Side-chain swaps in a minibinder against a PEP-CTERM protein

The target is a PEP-CTERM protein-sorting domain-containing protein from Gammaproteobacteria.

Target sequence: MKLHLFSLATILSLVSFSTHATPILSSFTQPAVYFSQDHSLGYAFSSDTDTTVTALGFFDSNSDGLSADHEVGLWDASGSLLGLVDLSAGTGESLIDEFRYGFLSTGVNLLAGLTYYLAGTTNADDWVYQASDIVMDTGINYLGSYYTPNVGGSAKFPPILAPSREYMTVNALTAVRIPEPETILMFTLGLLGLKLSRRSIVKK

Starting binder sequence: MPEQEKRVGERFDKFTKSAKTDKDYFDFLANLSREDLSWLFLYVIENYEPDSEEFKAFMKQYKIVIRLKKQ

Predicted complex (target, then binder):
Amino acid sequence: MKLHLFSLATILSLVSFSTHATPILSSFTQPAVYFSQDHSLGYAFSSDTDTTVTALGFFDSNSDGLSADHEVGLWDASGSLLGLVDLSAGTGESLIDEFRYGFLSTGVNLLAGLTYYLAGTTNADDWVYQASDIVMDTGINYLGSYYTPNVGGSAKFPPILAPSREYMTVNALTAVRIPEPETILMFTLGLLGLKLSRRSIVKK
Amino acid sequence: MPEQEKRVGERFDKFTKSAKTDKDYFDFLANLSREDLSWLFLYVIENYEPDSEEFKAFMKQYKIVIRLKKQ
């Protein structure tokens, strides 16, 4: 009887998780890009589940470096700032799939079903004003693109809907906890071992 | 449409009703505040066709003007 208690405890102690950062905007094609300044541009979105935003990003045309500094902000539906990163010009910020990211010192928790806004300063750099084949990450809902003039270069809540444009110039990373492959294998083997142990105990 | 965007957009629409040179476009844009220029940019990308003469002239002179206003 106690022979299998050690095996169960060992398997449970081997279950581990890792955190994977996933962009809320997965992909888009054929981006139309303009060069301008003095705007705050981006989009609104919601998540089907509670999630945590860990980084905010700005589009790097041709992945060869940002031409200017950018601030990227994250706001709730009331226009309250929840998170902010300051991205430096050049190639120093972390690049993932044409976006340069700055990491938030404290993750921002988003509640399922609520609307959030993501936007960045244009600051005399290229940005995306129109895109096709937009794919959001699973469970992320695109709710339209938003804008406002922004003289001064600081992140600013964009309250004006742009019904015919797709400002895919910003992105965010969410934290996803995923069991490591070895953990899943060990958990599965543990469950099988429990089944085999139970067969020896079953009465006739 | 925000009223500020509408005002500057209508001024630009009126300006483009007759033939204009590159200098005329430069002068129009250079005399706008940074805020009005920002509104106008958004108006132009929404209301003018990218291959129109007006759009092309605007974009050409816009790039020059924003460099001057940055200083």
């Amino acid at each position: 009887m106690k022979l299998h208690l050690f095996s169960l405890a060992t398997i449970l102690s081997l279950v581990s998780f890792s955190t994977h950062a996933t962009p809320i905007l997965s992909s888009f094609t054929q981006p139309a890009v303009y060069f301008s300044q003095d705007h705050s541009l981006g989009y609104a979105f919601s998540s089907d589940t509670d999630t945590t935003v860990t980084a905010l990003g700005f589009f790097d045309s041709n992945s060869d470096g940002l031409s200017a500094d950018h601030e990227v902000g994250l706001w709730d539906a009331s226009g309250s700032l929840l998170g902010l990163v300051d991205l430096s010009a050049g190639t120093g910020e972390s690049l993932i799939d044409e976006f340069r990211y700055g990491f938030l010192s404290t993750g921002v928790n988003l509640l399922a079903g609520l609307t959030y806004y993501l936007a960045g300063t244009t600051n005399a750099d290229d940005w995306v004003y129109q895109a096709s084949d937009i794919v959001m990450d699973t469970g992320i809902n695109y709710l339209g693109s938003y804008y406002t003039p922004n003289v001064g270069g600081s992140a600013k809540f964009p309250p004006i809907l742009a019904p015919s444009r797709e400002y895919m110039t910003v992105n965010a990373l969410t934290a996803v906890r995923i069991p490591e492959p070895e953990t899943i294998l060990m958990f599965t083997l543990g469950l099988l071992g429990l089944k085999l142990s139970r067969r020896s105990i079953v009465k006739k | 449409m925000p009223e500020q965007e509408k005002r500057v957009g209508e001024r630009f629409d009126k300006f483009t009703k007759s033939a204009k040179t590159d200098k005329d476009y430069f002068d129009f844009l250079a005399n706008l505040s940074r805020e009005d220029l920002s509104w106008l940019f958004l108006y132009v990308i929404e209301n003018y066709e990218p291959d129109s003469e007006e759009f092309k002239a605007f974009m050409k002179q816009y790039k020059i003007v924003i460099r001057l206003k940055k200083q």

All structures and outcomes described here are computed, and none has been measured.

Trial 1 makes the swaps L42->N in the binder's helix 3 and I66->H in helix 4. The leucine rests against target H39 and Y147, the isoleucine against F35 and Q37. The model suggests that the pair severely hinders recognition. No reliable complex emerges, perhaps because polar groups replace useful nonpolar packing.

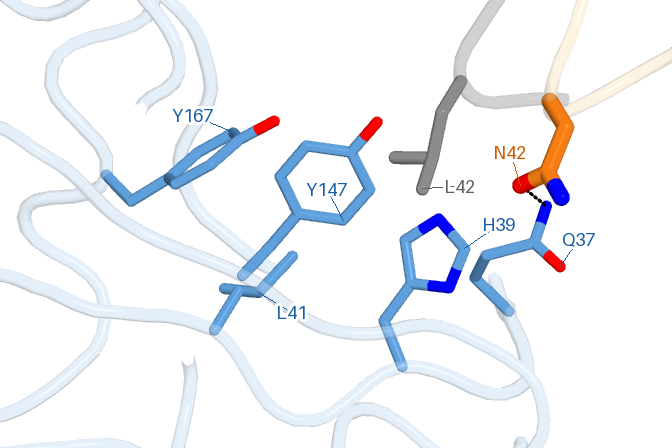
L42->N near target H39 and Y147, with the old side chain gray, the new one orange and target residues blue. These views use one predicted model apiece and draw its polar contacts as dashes; the text follows the consensus of the predictions, so the two can differ.

Trial 2 introduces E46->D in helix 3 and P50->E in the following loop. The glutamate only grazes target A162 and R165, and the proline grazes Y34. The model expects improved binding, making this the incumbent, the best design so far. D46 forms a salt bridge with target R165, and E50 hydrogen-bonds to target Y34. Either polar contact could explain the gain.

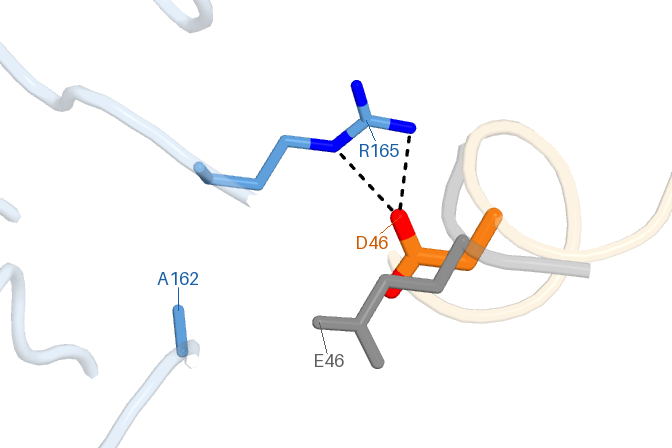
E46->D beside target A162 and R165.

Trial 3 combines E5->R in helix 1 with R34->Y in helix 3. E5 hydrogen-bonds to target Y147, while R34 pairs with target D38 and touches V151. The complex is predicted to form far less readily. Its arrangement is uncertain, but losing either polar contact may be responsible.

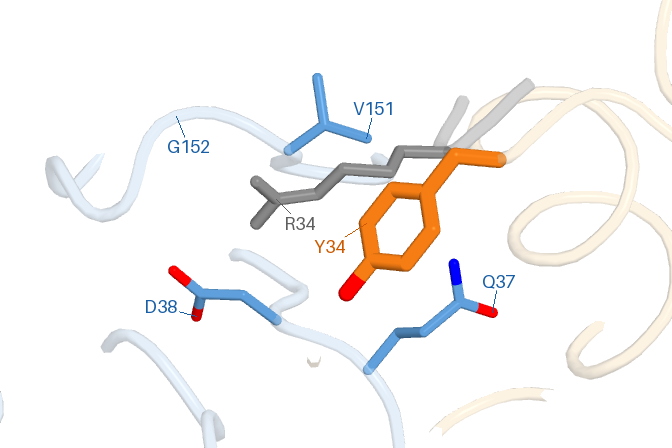
R34->Y near target D38 and V151.

Trial 4 makes L42->F, where leucine contacts target H39, W127 and Y147, and K63->Q, at a helix 4 position without a lasting partner. The swaps are expected to raise affinity and are carried forward. F42 lies against target H39, L41 and Y147, and Q63 hydrogen-bonds to the backbone of target F35. The ring may fill its largely aromatic site better, though the new bond could matter as much.

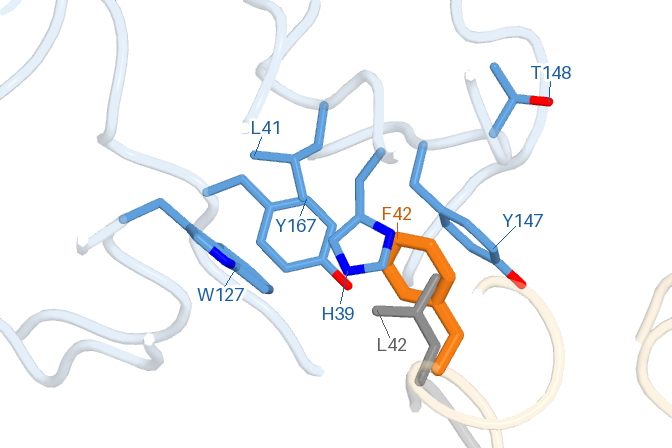
L42->F among target H39, L41, W127 and Y147.

Trial 5 pairs I45->F in helix 3 with K70->R in the binder's tail. I45 touches target Y34 and bonds through its backbone to R165, while K70 has no stable contact. In prediction, the variant underperforms the incumbent. F45 adds packing against target Y129 and R165, and R70 reaches target A124. However, binder E50 leaves target Y34 and replaces binder D46 as the partner of R165, so the bulky ring may disturb its polar neighbors.

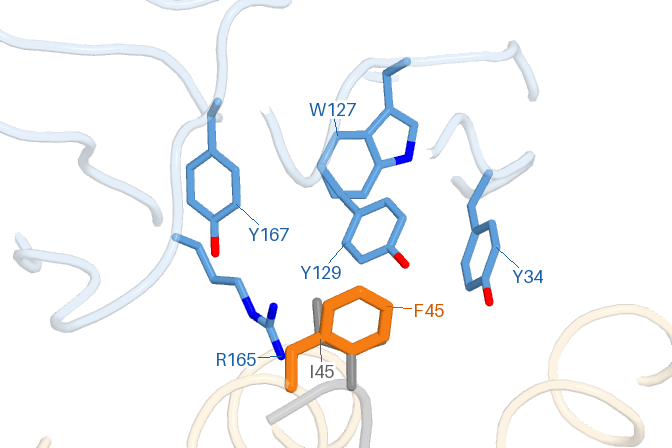
I45->F near target Y34, Y129 and R165.

Trial 6 repeats I45->F with R34->D, replacing the arginine that meets target D38 and V151. Predicted affinity falls steeply relative to the incumbent. F45 packs as in the previous trial, but D34 makes only a backbone hydrogen bond to target Q37, and binder S38 loses its hold on target D38. Repulsion between the aspartates may shift this end of the helix.

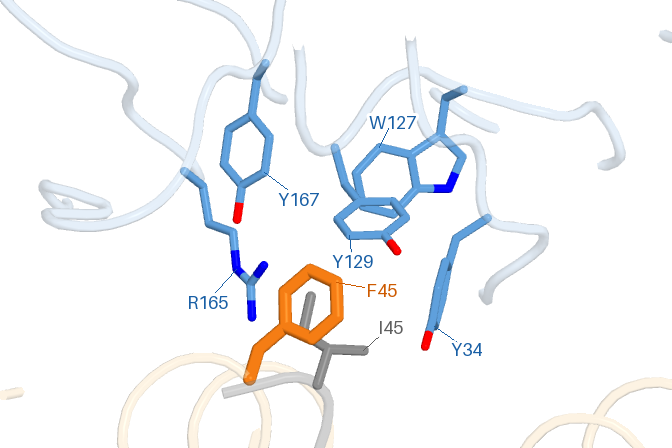
I45->F with target Y34, W127, Y129 and R165.

Trial 7 makes S38->H and W39->V in helix 3. The serine hydrogen-bonds to target H39 and the D38 backbone, and the tryptophan covers target P149 and I160. Modelling suggests that recognition is greatly hindered, with no dependable placement of the binder. Histidine may crowd the serine's site, while valine offers much less surface than tryptophan.

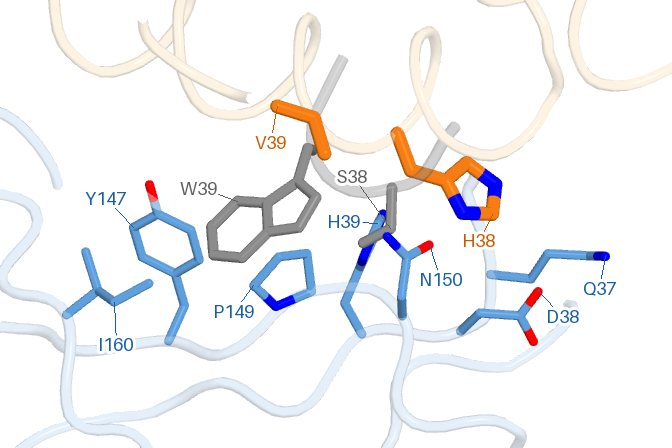
S38->H and W39->V near target D38, H39, P149 and I160.

Trial 8 shortens two side chains: R34->N, facing target D38, and I45->V, facing target Y34. The model expects sharply diminished binding. V45 keeps only its backbone bond to target R165, N34 bonds through its backbone to target Q37, and binder S38 again parts from target D38. This shift recurs with a neutral residue, suggesting that losing arginine matters even without repulsion.

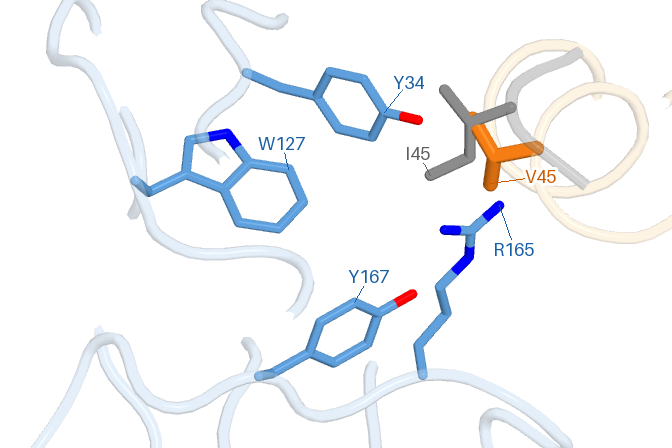
I45->V near target Y34 and R165.

Trial 9 tries R34->Q, again opposite target D38, with F55->Y in helix 4, where phenylalanine leans on target Y34. The modelled complex forms much less readily. Q34 also ends up with a backbone bond to target Q37, and Y55 merely brushes target Y129 and R165. A longer neutral side chain apparently cannot replace the salt bridge, although the tyrosine may share the blame.

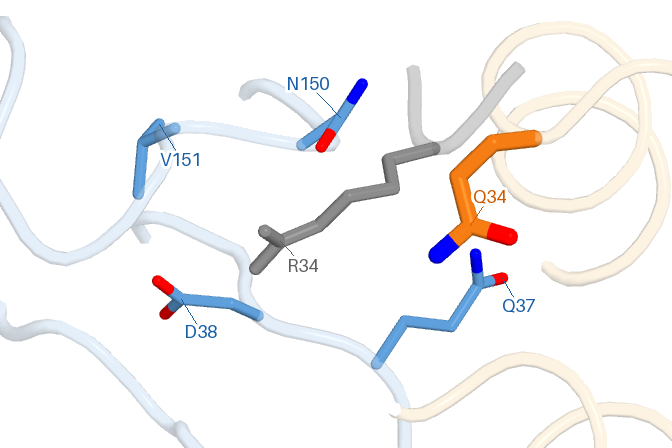
R34->Q near target Q37, D38 and V151.

Trial 10 makes Y62->N and Q63->W in helix 4. The tyrosine touches target S36 and bonds to the Q37 backbone, and the glutamine bonds to the target's F35 backbone. The swaps are expected to lower affinity greatly. Without a trustworthy structure, lost tyrosine packing and crowding by tryptophan both remain possible causes.

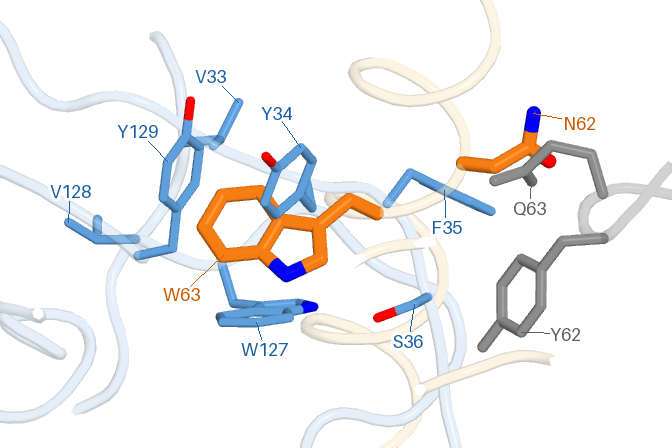
Y62->N and Q63->W, superimposed on the incumbent's pose, near target Y34, F35 and S36.

Trial 11 introduces M59->D in helix 4, where methionine rests on target Y34, and repeats K70->R in the unengaged tail. The variant is predicted to outperform the incumbent and replaces it. D59 hydrogen-bonds to target Y34 while preserving the packing, R70 meets target A124, and E50 now forms a salt bridge with target R165. A carboxylate suits a tyrosine hydroxyl, but neither swap's contribution is isolated.

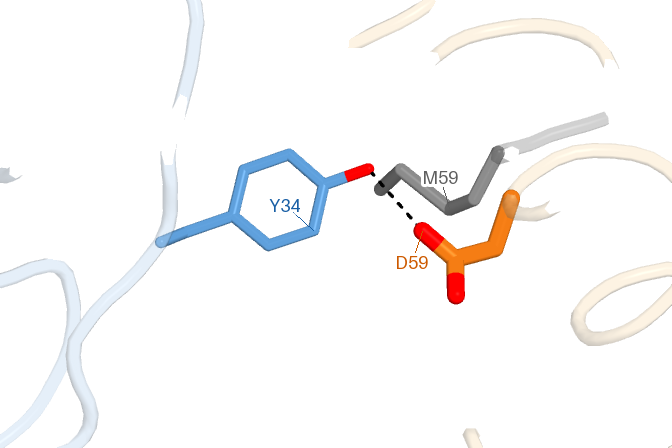
M59->D beside target Y34.

Trial 12 combines E35->K, at a helix 3 position skimming target P149 and V151, with Y62->A, whose ring now lies against target Y34 and S36. Computed affinity falls far below the incumbent's, and no convincing complex appears. Together with trial 10, this points toward a need for the ring, though the charge reversal may also hurt.

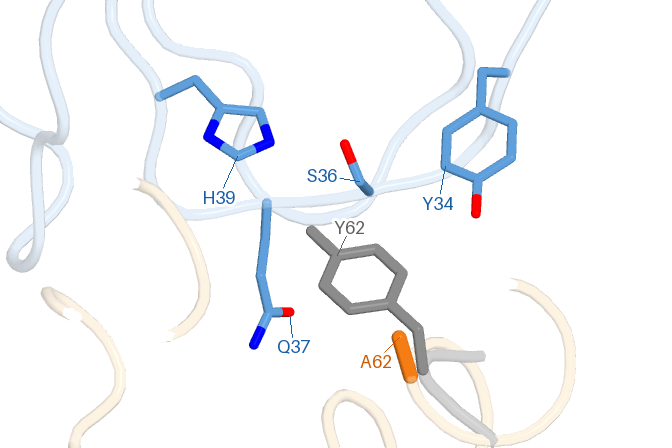
Y62->A, superimposed on the incumbent's pose, near target Y34 and S36.

Trial 13 makes I45->M and R70->Y, replacing residues that contact target R165 and A124, respectively. The model suggests that recognition is essentially unaffected, so the incumbent stays. M45 adds contact with target Y129, and the Y70 backbone bonds to target Q37, while binder D46 loses its salt bridge. Gains and losses may cancel.

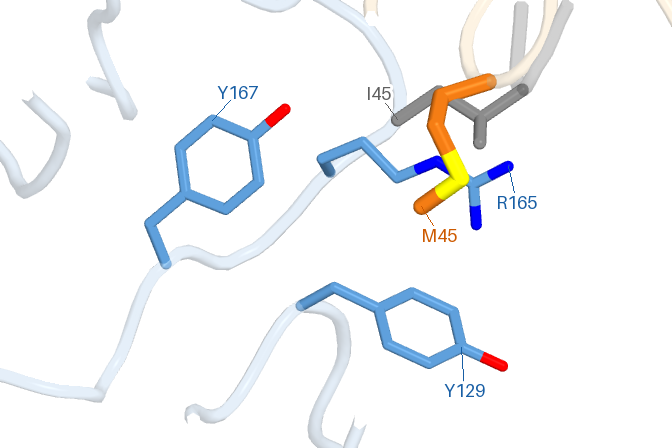
I45->M near target Y129 and R165.

Trial 14 makes F42->Y and E50->V. The phenylalanine sits among target H39, L41, Y147 and Y167, and the glutamate bonds to target Y129 and pairs with R165. The model expects diminished binding. Y42 gains hydrogen bonds to target H39 and the T148 backbone, but V50 scarcely reaches target Y129. The lost charge pairing may outweigh the added bonds.

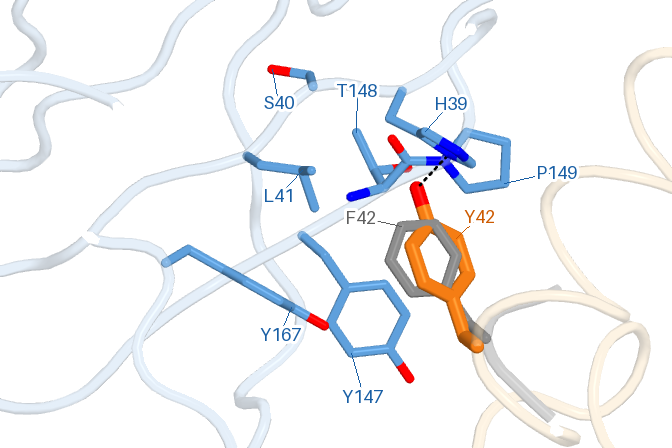
F42->Y among target H39, L41, Y147 and T148.

Trial 15 pairs E35->Y, at the fringe of target P149 and V151, with W39->V, replacing the ring over target P149 and I160. The complex is predicted to assemble far less readily. Both new residues touch P149, but valine misses I160, and binder E50 loses its salt bridge. As in trial 7, the missing tryptophan surface is a likely contributor.

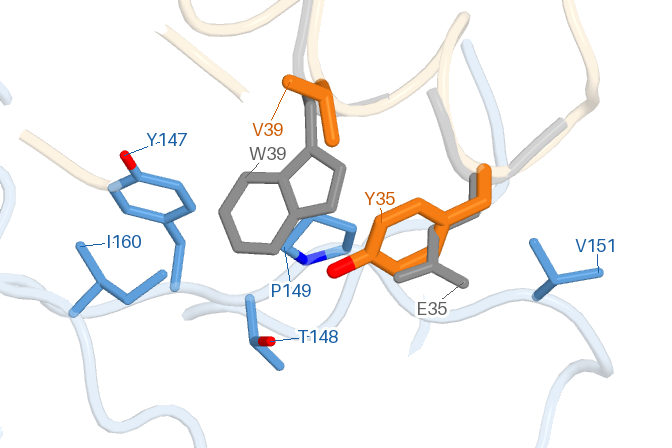
W39->V and E35->Y near target P149, V151 and I160.

Trial 16 makes P2->T in the binder's opening loop, against target I160, and D46->E, where aspartate touches target P163 and pairs with R165. The swaps are expected to leave affinity about the same and are not kept. T2 retains the packing, while E46 trades the salt bridge for a hydrogen bond to target S164, which may compensate.

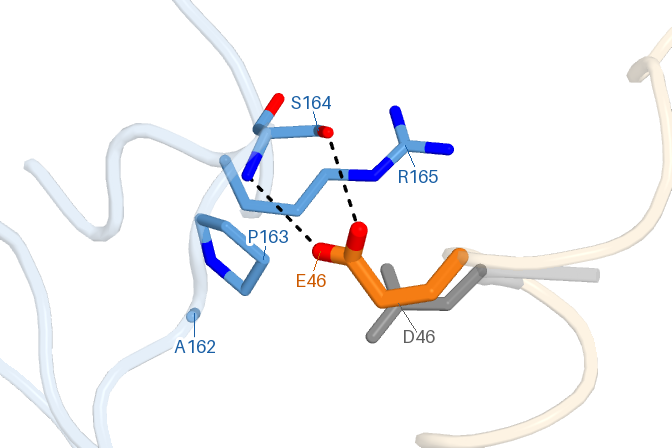
D46->E near target P163, S164 and R165.

The best design is that of trial 11, carrying L42->F, E46->D, P50->E, M59->D, K63->Q and K70->R. Its interface is modelled with confidence, and its predicted binding is far better than the starting binder's.

Final binder sequence: MPEQEKRVGERFDKFTKSAKTDKDYFDFLANLSREDLSWLFFYVIDNYEEDSEEFKAFDKQYQIVIRLKRQ

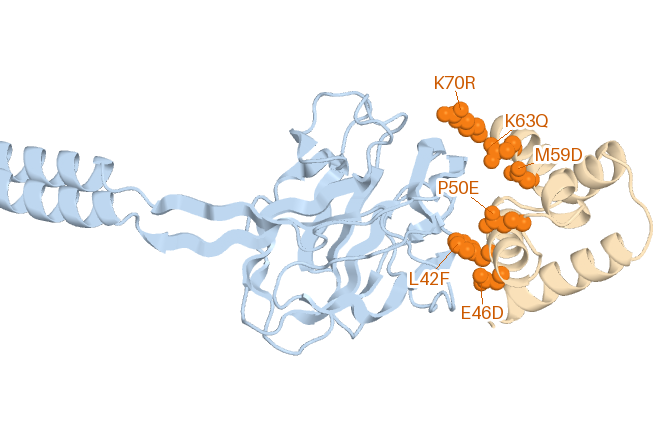
The final complex, with the target pale blue, the binder pale orange and side chains that differ from the start as orange spheres.

Because the swaps come in pairs, preferences at single positions are inferences. Along helix 3, the predictions favor arginine at 34 for target D38, a small hydrogen-bonding residue at 38 for target D38 and H39, and tryptophan at 39 across target P149 and I160. Phenylalanine suits position 42, beside the unvaried binder F41. Acidic residues at binder 46 and 50 complement target R165 and its surroundings. On helix 4, the favored set is aspartate at 59, tyrosine at 62 and glutamine at 63, following the target strand from Y34 to S36.

Binder positions 2 and 70 appear tolerant, and 45 accepts isoleucine or methionine. The predictions disfavor designs that remove the charge at 34 or 50, shrink the rings at 39 or 62, or place phenylalanine or valine at 45, even when new contacts appear elsewhere.